# Fitting a nanobody to the B5 domain of phenylalanine-tRNA ligase

The surface covered by this nanobody consisted of an acidic patch, spread across a loop and a helix, bordered by arginines and hydrophobic side chains. It belonged to the B5 domain of the phenylalanine-tRNA ligase beta subunit from Pseudoalteromonas translucida. All structures and binding outcomes here were computed rather than measured.

Target sequence: PKVTEVRLRRSRLDRVIGHHIEDEKVTDILTRLGFNVKVENDSWSADVPSYRFDVRIEEDLIEEVARVYGYNSIPN

Starting nanobody: QLQLVESGGGLVQAGGSLRLSCTASGSSWRMGWFRQGPGKEREFVAVIRGLTERTYYVDSVKGRFTISRDNAKNTLYLQMNSLKSEDTAVYYCAALETFFTDDSYWGKGTRVTVSS

Predicted structure:
């Protein structure tokens, strides 16, 4: 089976979201979404399962984090 | 409960074009098209993401099919150009609210037949 690896940089996530999310929370979100996640010094490395046809690049992971984090309450 | 209704299927000659529509009873973060050919399993065709509207396609339709949506009308589209006989299938609209479970919503499908 094909596995796509996508790297999510902390600096890019912070910049795009405009808000800092704790590392443990980001890891939890990605893991619960079904990615196999390795935490690195400044990034996450996510193995994307083949059934996620909608996740191929870093920006897709950022959108997933933003979506799930938004449901958990984001300050205005 | 999200309701999805597909339309726009029909009989079309090879090389022709067809536009499928899917009207949803509400908005969704991710919507896509799948299809099932005779005697085959359902396969992914195209998806559009809710926030960035980035699109992805199965390789066999790239350059020929375009997914889009009109959020004001809660309507998803699939423009199918340069149709081939292998595109013959029942096309299903899907809304993918979560990825953890079977919480995908599906329409009943619309049939597309491509003749030589």
């Amino acid at each position: 089976p094909k596995v796509t690896e996508v790297r999510l940089r902390r600096s890019r996530l912070d910049r795009v979201i405009g808000h800092h999310i704790e590392d443990e929370k980001v890891t939890d979100i990605l893991t619960r979404l079904g990615f196999n996640v390795k935490v690195e010094n400044d990034s996450w490395s996510a193995d994307v399962p083949s059934y996620r046809f909608d996740v191929r690049i870093e920006e897709d992971l950022i959108e997933e984090v933003a979506r799930v984090y938004g449901y958990n309450s984001i300050p205005n | 409960q999200l309701q999805l209704v597909e339309s726009g299927g029909g009989l079309v000659q090879a090389g022709g074009s067809l536009r499928l529509s899917c009207t949803a009873s509400g908005s969704s973060w991710r919507m896509g098209w799948f299809r099932q050919g005779p005697g085959k399993e359902r396969e992914f065709v195209a998806v559009i993401r809710g926030l960035t509207e980035r699109t992805y396609y199965v390789d066999s339709v790239k350059g020929r099919f375009t997914i889009s949506r009109d959020n004001a009308k809660n309507t998803l589209y699939l423009q199918m150009n340069s149709l081939k006989s292998e595109d013959t299938a029942v096309y299903y609209c899907a809304a993918l609210e979560t990825f953890f479970t079977d919480d995908s919503y599906w329409g009943k499908g619309t049939r597309v037949t491509v003749s030589s």

Numbering runs sequentially along each chain, without an antibody scheme. Each variant was built from and compared with the reference, the best design up to that point. All substitutions were in the binder.

## The acidic patch and its rim

The first variant changed Val47 to Thr and Phe100 to Tyr, and lost to the starting reference on predicted affinity. Val47 had rested against target Asp54, and Phe100 against target Arg32. Both substitutions added a hydroxyl, but the variant could not be placed reliably on the target, leaving the cause unclear.

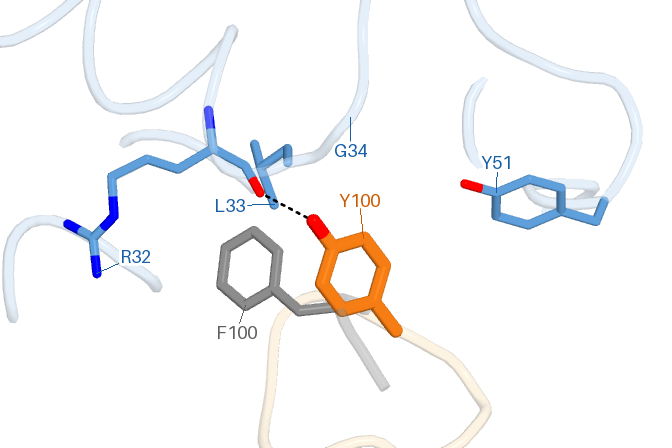
Phe100 to Tyr near target Arg32 and Leu33, with the old side chain gray, the new one orange and target residues blue. Only one of the repeated predictions is pictured each time, with dashes for its possible hydrogen bonds; the discussion ignores those that don't recur across predictions.

Arg49 to His, Leu51 to Lys and Thr52 to Arg greatly weakened the modelled interface. Arg49 had formed salt bridges with target Asp54, Asp60, Glu63 and Glu64, while Leu51 and Thr52 hydrogen-bonded to target Glu63. No dependable pose emerged, but a shorter, mostly neutral histidine probably could not sustain that network.

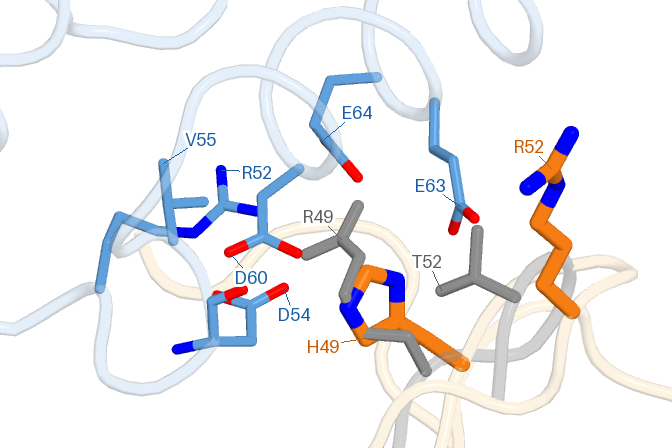
Arg49 to His and Thr52 to Arg near target Asp54, Asp60 and Glu63.

Introducing Gly50 to Arg and Phe100 to Val loosened predicted binding. Gly50 had only grazed target Glu63. Arginine may have crowded the loop, or valine fallen short of target Arg32, though the new geometry was uncertain.

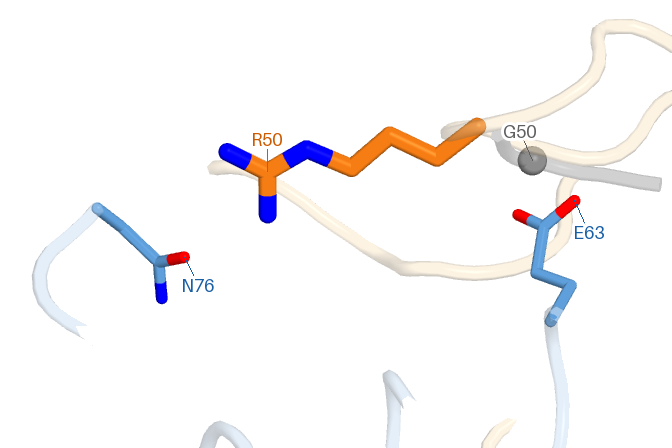
Gly50 to Arg near target Glu63 and Asn76.

A variant with Trp29 to Leu, Arg49 to Ser and Phe100 to Val trailed the reference in predicted affinity. Trp29 had lain against target Arg67 and Tyr71. The new contacts were unresolved, but every replacement was smaller, and serine lacked the charge for salt bridges.

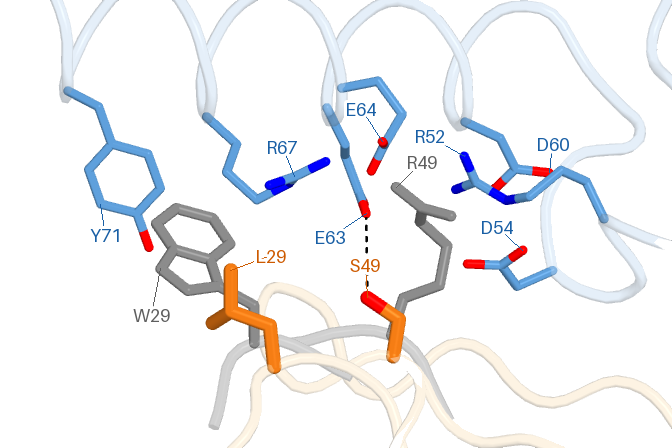
Arg49 to Ser and Trp29 to Leu near target Asp54, Arg67 and Tyr71.

Arg49 to Gly with Phe99 to Leu weakened the computed interface and left its arrangement in doubt. Phe99 had merely brushed target Tyr51 and Arg52, so removing a cation from the acidic patch seemed the likelier cause.

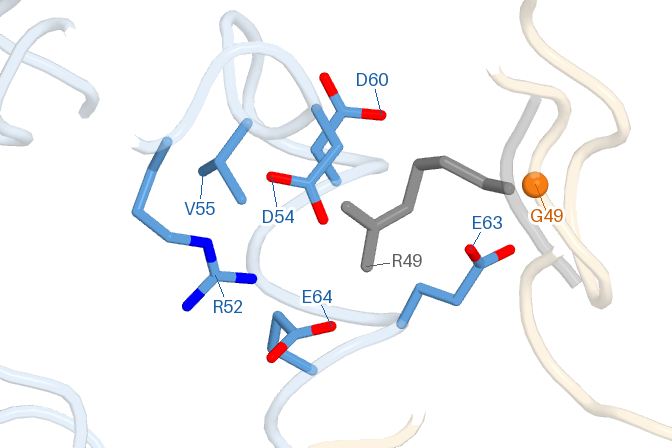
Arg49 to Gly near target Asp54, Asp60, Glu63 and Glu64.

## The loop facing target Glu59 and Glu63

Leu51 to Ile and Arg54 to Tyr sharply loosened predicted binding. Arg54 had touched target Ile57 and paired with target Asp60. Tyrosine could not supply that charge, and the branched isoleucine may have strained the loop, although no trustworthy pose was available to check.

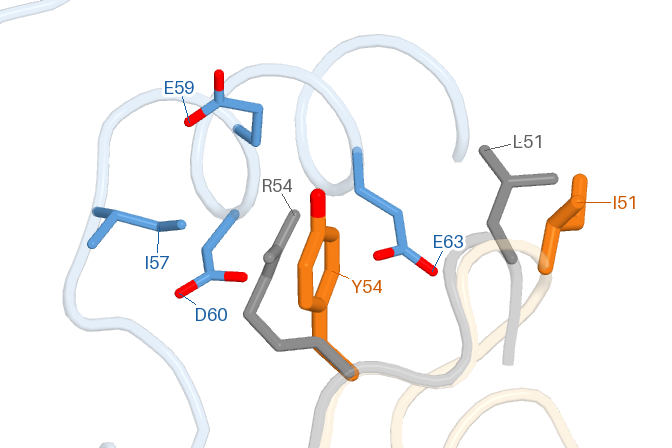
Arg54 to Tyr and Leu51 to Ile, overlaid on the reference pose near target Asp60 and Glu63.

The variant carrying Thr52 to Lys and Phe99 to Leu won on predicted affinity and became the reference. Binder position 52 exchanged hydrogen bonds to target Glu63 for a salt bridge to Glu59, and binder Arg54 gained bridges to both glutamates. Leu99 only skimmed target Leu33, Arg67 and Val68, while binder Trp29 and Arg49 lost some packing. Better charge pairing plausibly outweighed those losses, but neither substitution was tested alone.

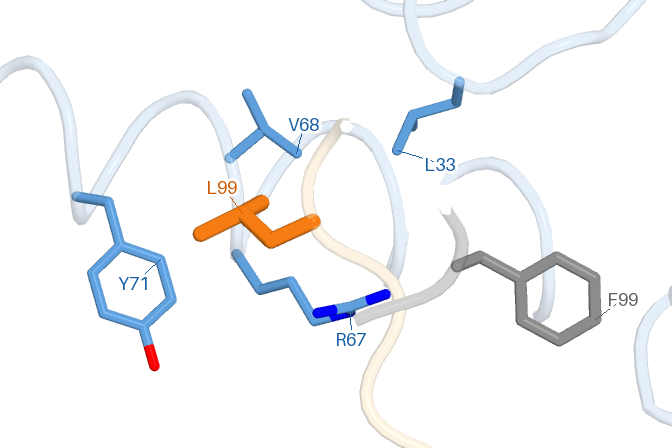
Phe99 to Leu near target Leu33, Arg67 and Val68, with the old binder overlaid on the new pose.

## Around target Asp54 and Asp60

Arg49 to Lys with Phe100 to Tyr left the modelled interface about as strong and was not retained. Lysine kept the salt bridges to target Asp54 and Asp60 but lost those to Glu63 and Glu64, suggesting that the aspartates mattered more here. Tyrosine, like phenylalanine in this reference, lay against target Arg32 and Val68.

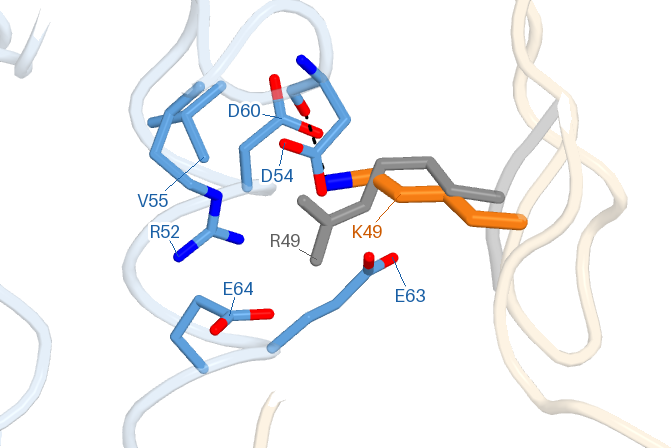
Arg49 to Lys near target Asp54, Asp60, Glu63 and Glu64.

Arg30 to Asp and Arg54 to His greatly loosened predicted binding. Arg30 had paired with target Asp54, and Arg54 with target Glu59, Asp60 and Glu63. The complex was poorly defined, but reversing one charge and largely removing the other probably traded attraction for repulsion.

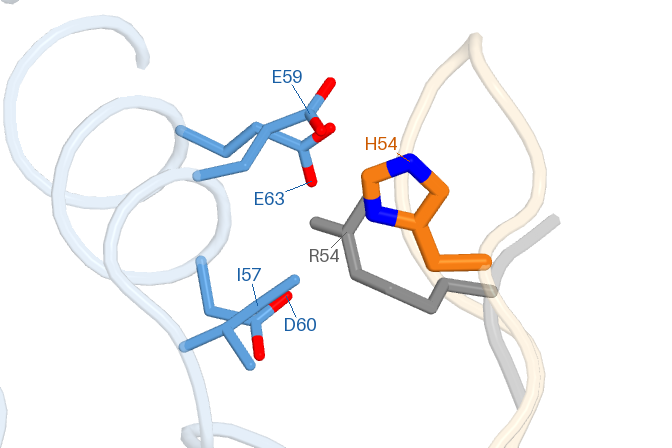
Arg54 to His near target Glu59, Asp60 and Glu63.

Combining Arg49 to Lys, Tyr56 to Glu and Leu99 to Ile lost heavily on predicted affinity, with no reliable pose. Tyr56 had contacted target Asp54 and Arg56 and hydrogen-bonded to Asp60. Since Lys49 had been tolerated, a glutamate among target aspartates was the leading suspect, though isoleucine could have contributed.

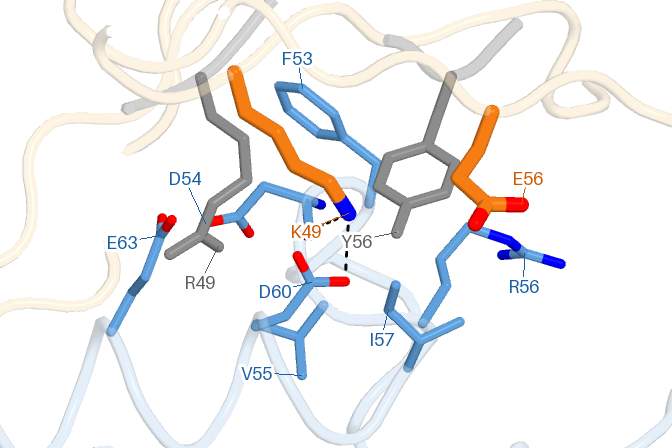
Arg49 to Lys and Tyr56 to Glu near target Asp54, Arg56 and Asp60.

Arg30 to Lys with Phe100 to Tyr roughly preserved the interface's computed strength, and the reference stood. Lysine maintained the bridge to target Asp54 and added one to Glu64, while remaining near the like charges of target Arg52 and Arg67. Tyrosine kept the ring's existing contacts.

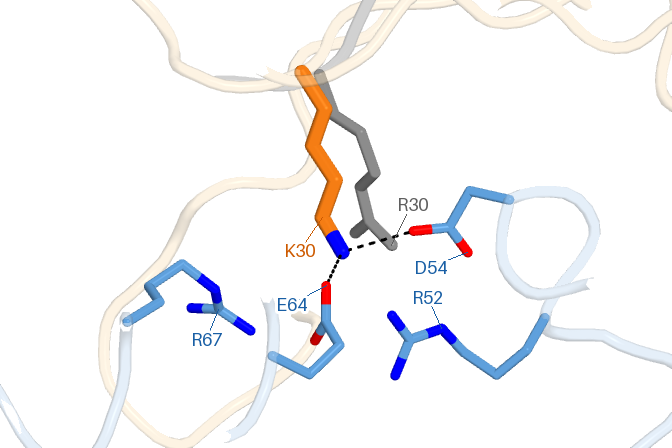
Arg30 to Lys near target Arg52, Asp54, Glu64 and Arg67.

Arg54 to Asp and Leu99 to Gln made predicted binding far looser. Although the variant's placement was uncertain, aspartate would probably be repelled by the acids that arginine had bridged. Glutamine also brought a polar group where leucine had lightly touched target Leu33 and Val68.

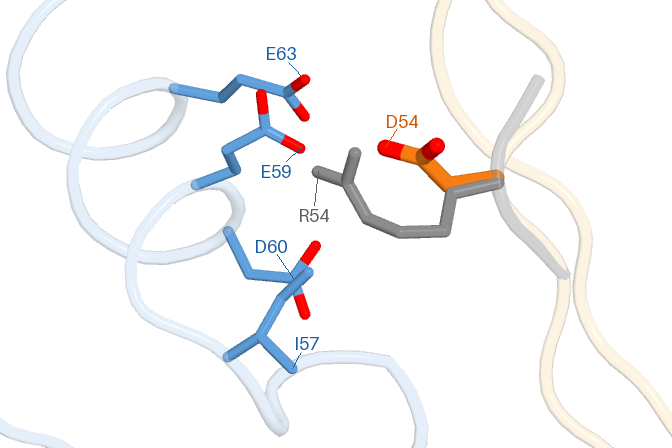
Arg54 to Asp, overlaid on the reference pose near target Glu59, Asp60 and Glu63.

Arg49 to Lys, Phe100 to Tyr and Asp103 to Phe together beat the reference on predicted affinity, and all were carried forward. Lys49 bridged target Asp54 and Asp60, and Tyr100 extended its packing to target Leu33. The backbone of binder Leu99 gained a hydrogen bond to target Arg67, and binder Asp102 met target Tyr51. Because the first two substitutions had only tied this same reference, Asp103 to Phe appeared to make the difference. Neither residue at 103 contacted the target steadily, so the effect was presumably indirect, perhaps through loop shape or reduced negative charge.

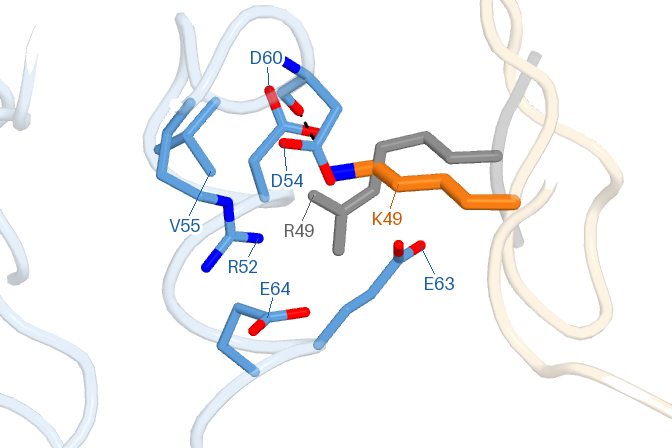
Arg49 to Lys near target Arg52, Asp54 and Asp60.

## The flanks at target Glu59 and Arg67

Lys52 to Phe and Arg54 to Leu greatly weakened the modelled interface. Phenylalanine settled against target Val16 and Glu59, and leucine against target Ile57, Glu59 and Asp60. This packing apparently could not repay the salt bridges lost at both positions.

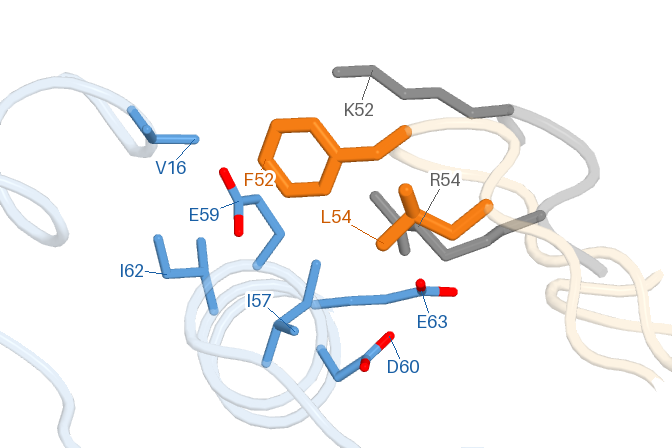
Arg54 to Leu and Lys52 to Phe near target Val16, Ile57, Glu59 and Asp60.

Reverting Lys52 to Thr and Tyr100 to Phe loosened predicted binding. Phenylalanine kept tyrosine's packing partners, whereas threonine made no lasting contact. Target Glu59 lost its bridges to binder positions 52 and 54, and target Asp54 its bridge to Lys49, suggesting an electrostatic cost.

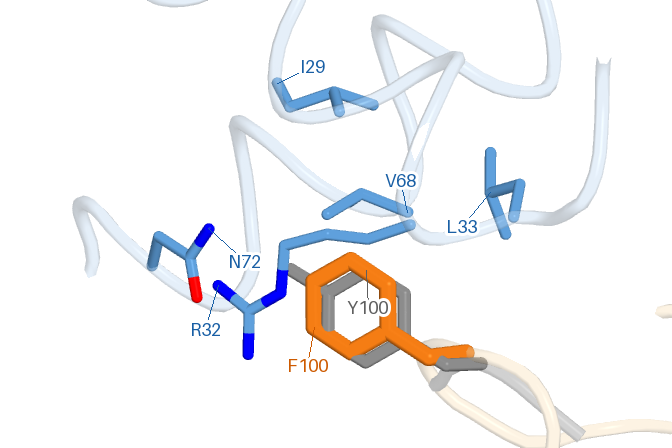
Tyr100 to Phe near target Arg32, Leu33 and Val68.

The variant with Arg30 to Lys and Thr98 to Ser came out ahead on predicted affinity and became the reference. Lys30 still paired with target Asp54, and Ser98, like threonine, scarcely reached target Arg67. Binder Asp102 gained a salt bridge to target Arg52, but binder Lys52 and Arg54 lost theirs to target Glu59. This exchange did not clearly explain the gain.

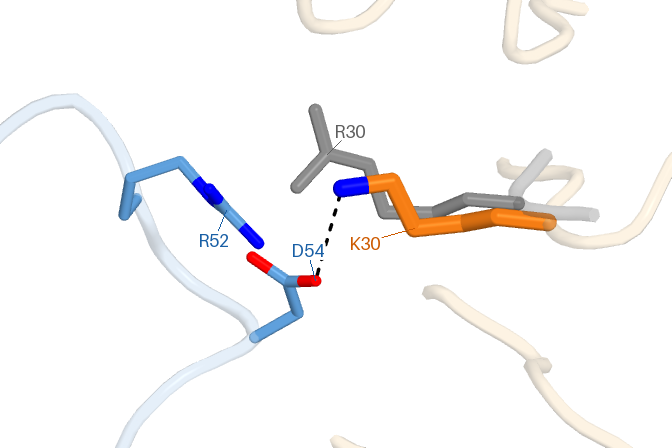
Arg30 to Lys near target Arg52 and Asp54.

Lys30 to Tyr and Leu99 to Phe made the computed interface far weaker and shifted the binder. Tyrosine hydrogen-bonded to target Glu64 but surrendered the bridge to Asp54. Phenylalanine reached target Tyr71 and Asn72, without the backbone hydrogen bond to Arg67. Binder Tyr100 also withdrew from target Leu33 and Val68, so the cost probably spread beyond the substituted sites.

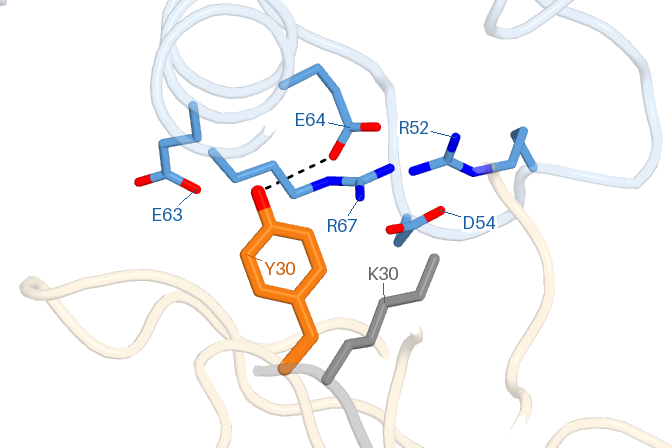
Lys30 to Tyr near target Asp54, Glu64 and Arg67.

Arg54 to Tyr and Tyr56 to Asn severely loosened predicted binding. Tyr54 leaned on target Glu63 in place of salt bridges to Asp60 and Glu63. Asn56 hydrogen-bonded to the backbone of target Phe53, apparently a poor exchange for the ring's packing and its hydrogen bond to target Asp60.

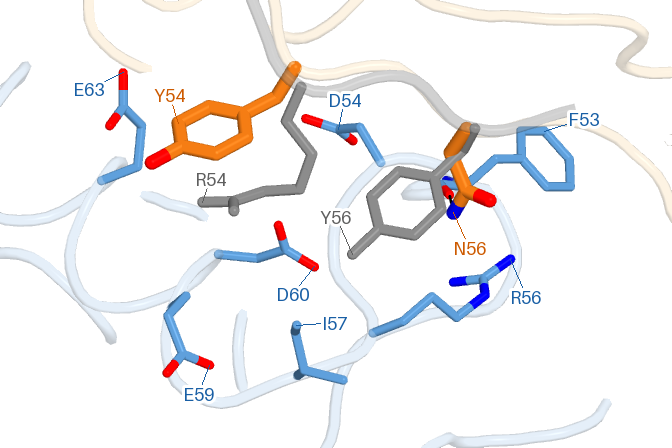
Tyr56 to Asn and Arg54 to Tyr near target Phe53, Asp60 and Glu63.

## The whole interface

The best design carried Arg30 to Lys, Arg49 to Lys, Thr52 to Lys, Thr98 to Ser, Phe99 to Leu, Phe100 to Tyr and Asp103 to Phe. Its interface was modelled with confidence, and its predicted binding was far better than that of the starting nanobody.

Final sequence: QLQLVESGGGLVQAGGSLRLSCTASGSSWKMGWFRQGPGKEREFVAVIKGLKERTYYVDSVKGRFTISRDNAKNTLYLQMNSLKSEDTAVYYCAALESLYTDFSYWGKGTRVTVSS

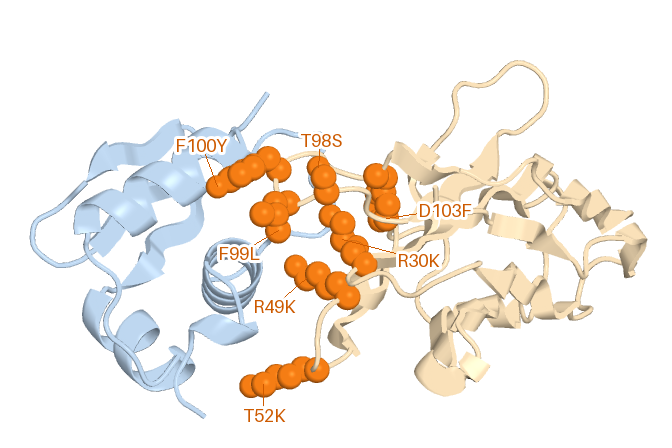
The final complex, with the target pale blue, the binder pale orange and side chains that differ from the start as orange spheres.

The predictions favored positive side chains at binder positions 30, 49 and 54, facing target Asp54, Asp60 and Glu63. Lysine or arginine served at 30 and 49. Every variant replacing Arg54 fared far worse, although each carried another substitution and none tried lysine there.

Around these charges, the favored binder kept Phe34 and Phe44 against target Phe53, Trp29 against target Arg67, and Tyr56 hydrogen-bonded to target Asp60. It also placed an aromatic ring at 100 against target Arg32, Leu33 and Val68, with leucine at 99 and phenylalanine at 103 as a likely indirect support. The predictions argued against adding acids opposite the acidic patch, shrinking the rings at 29, 56 and 100, or trading the central salt bridges for hydrophobic packing.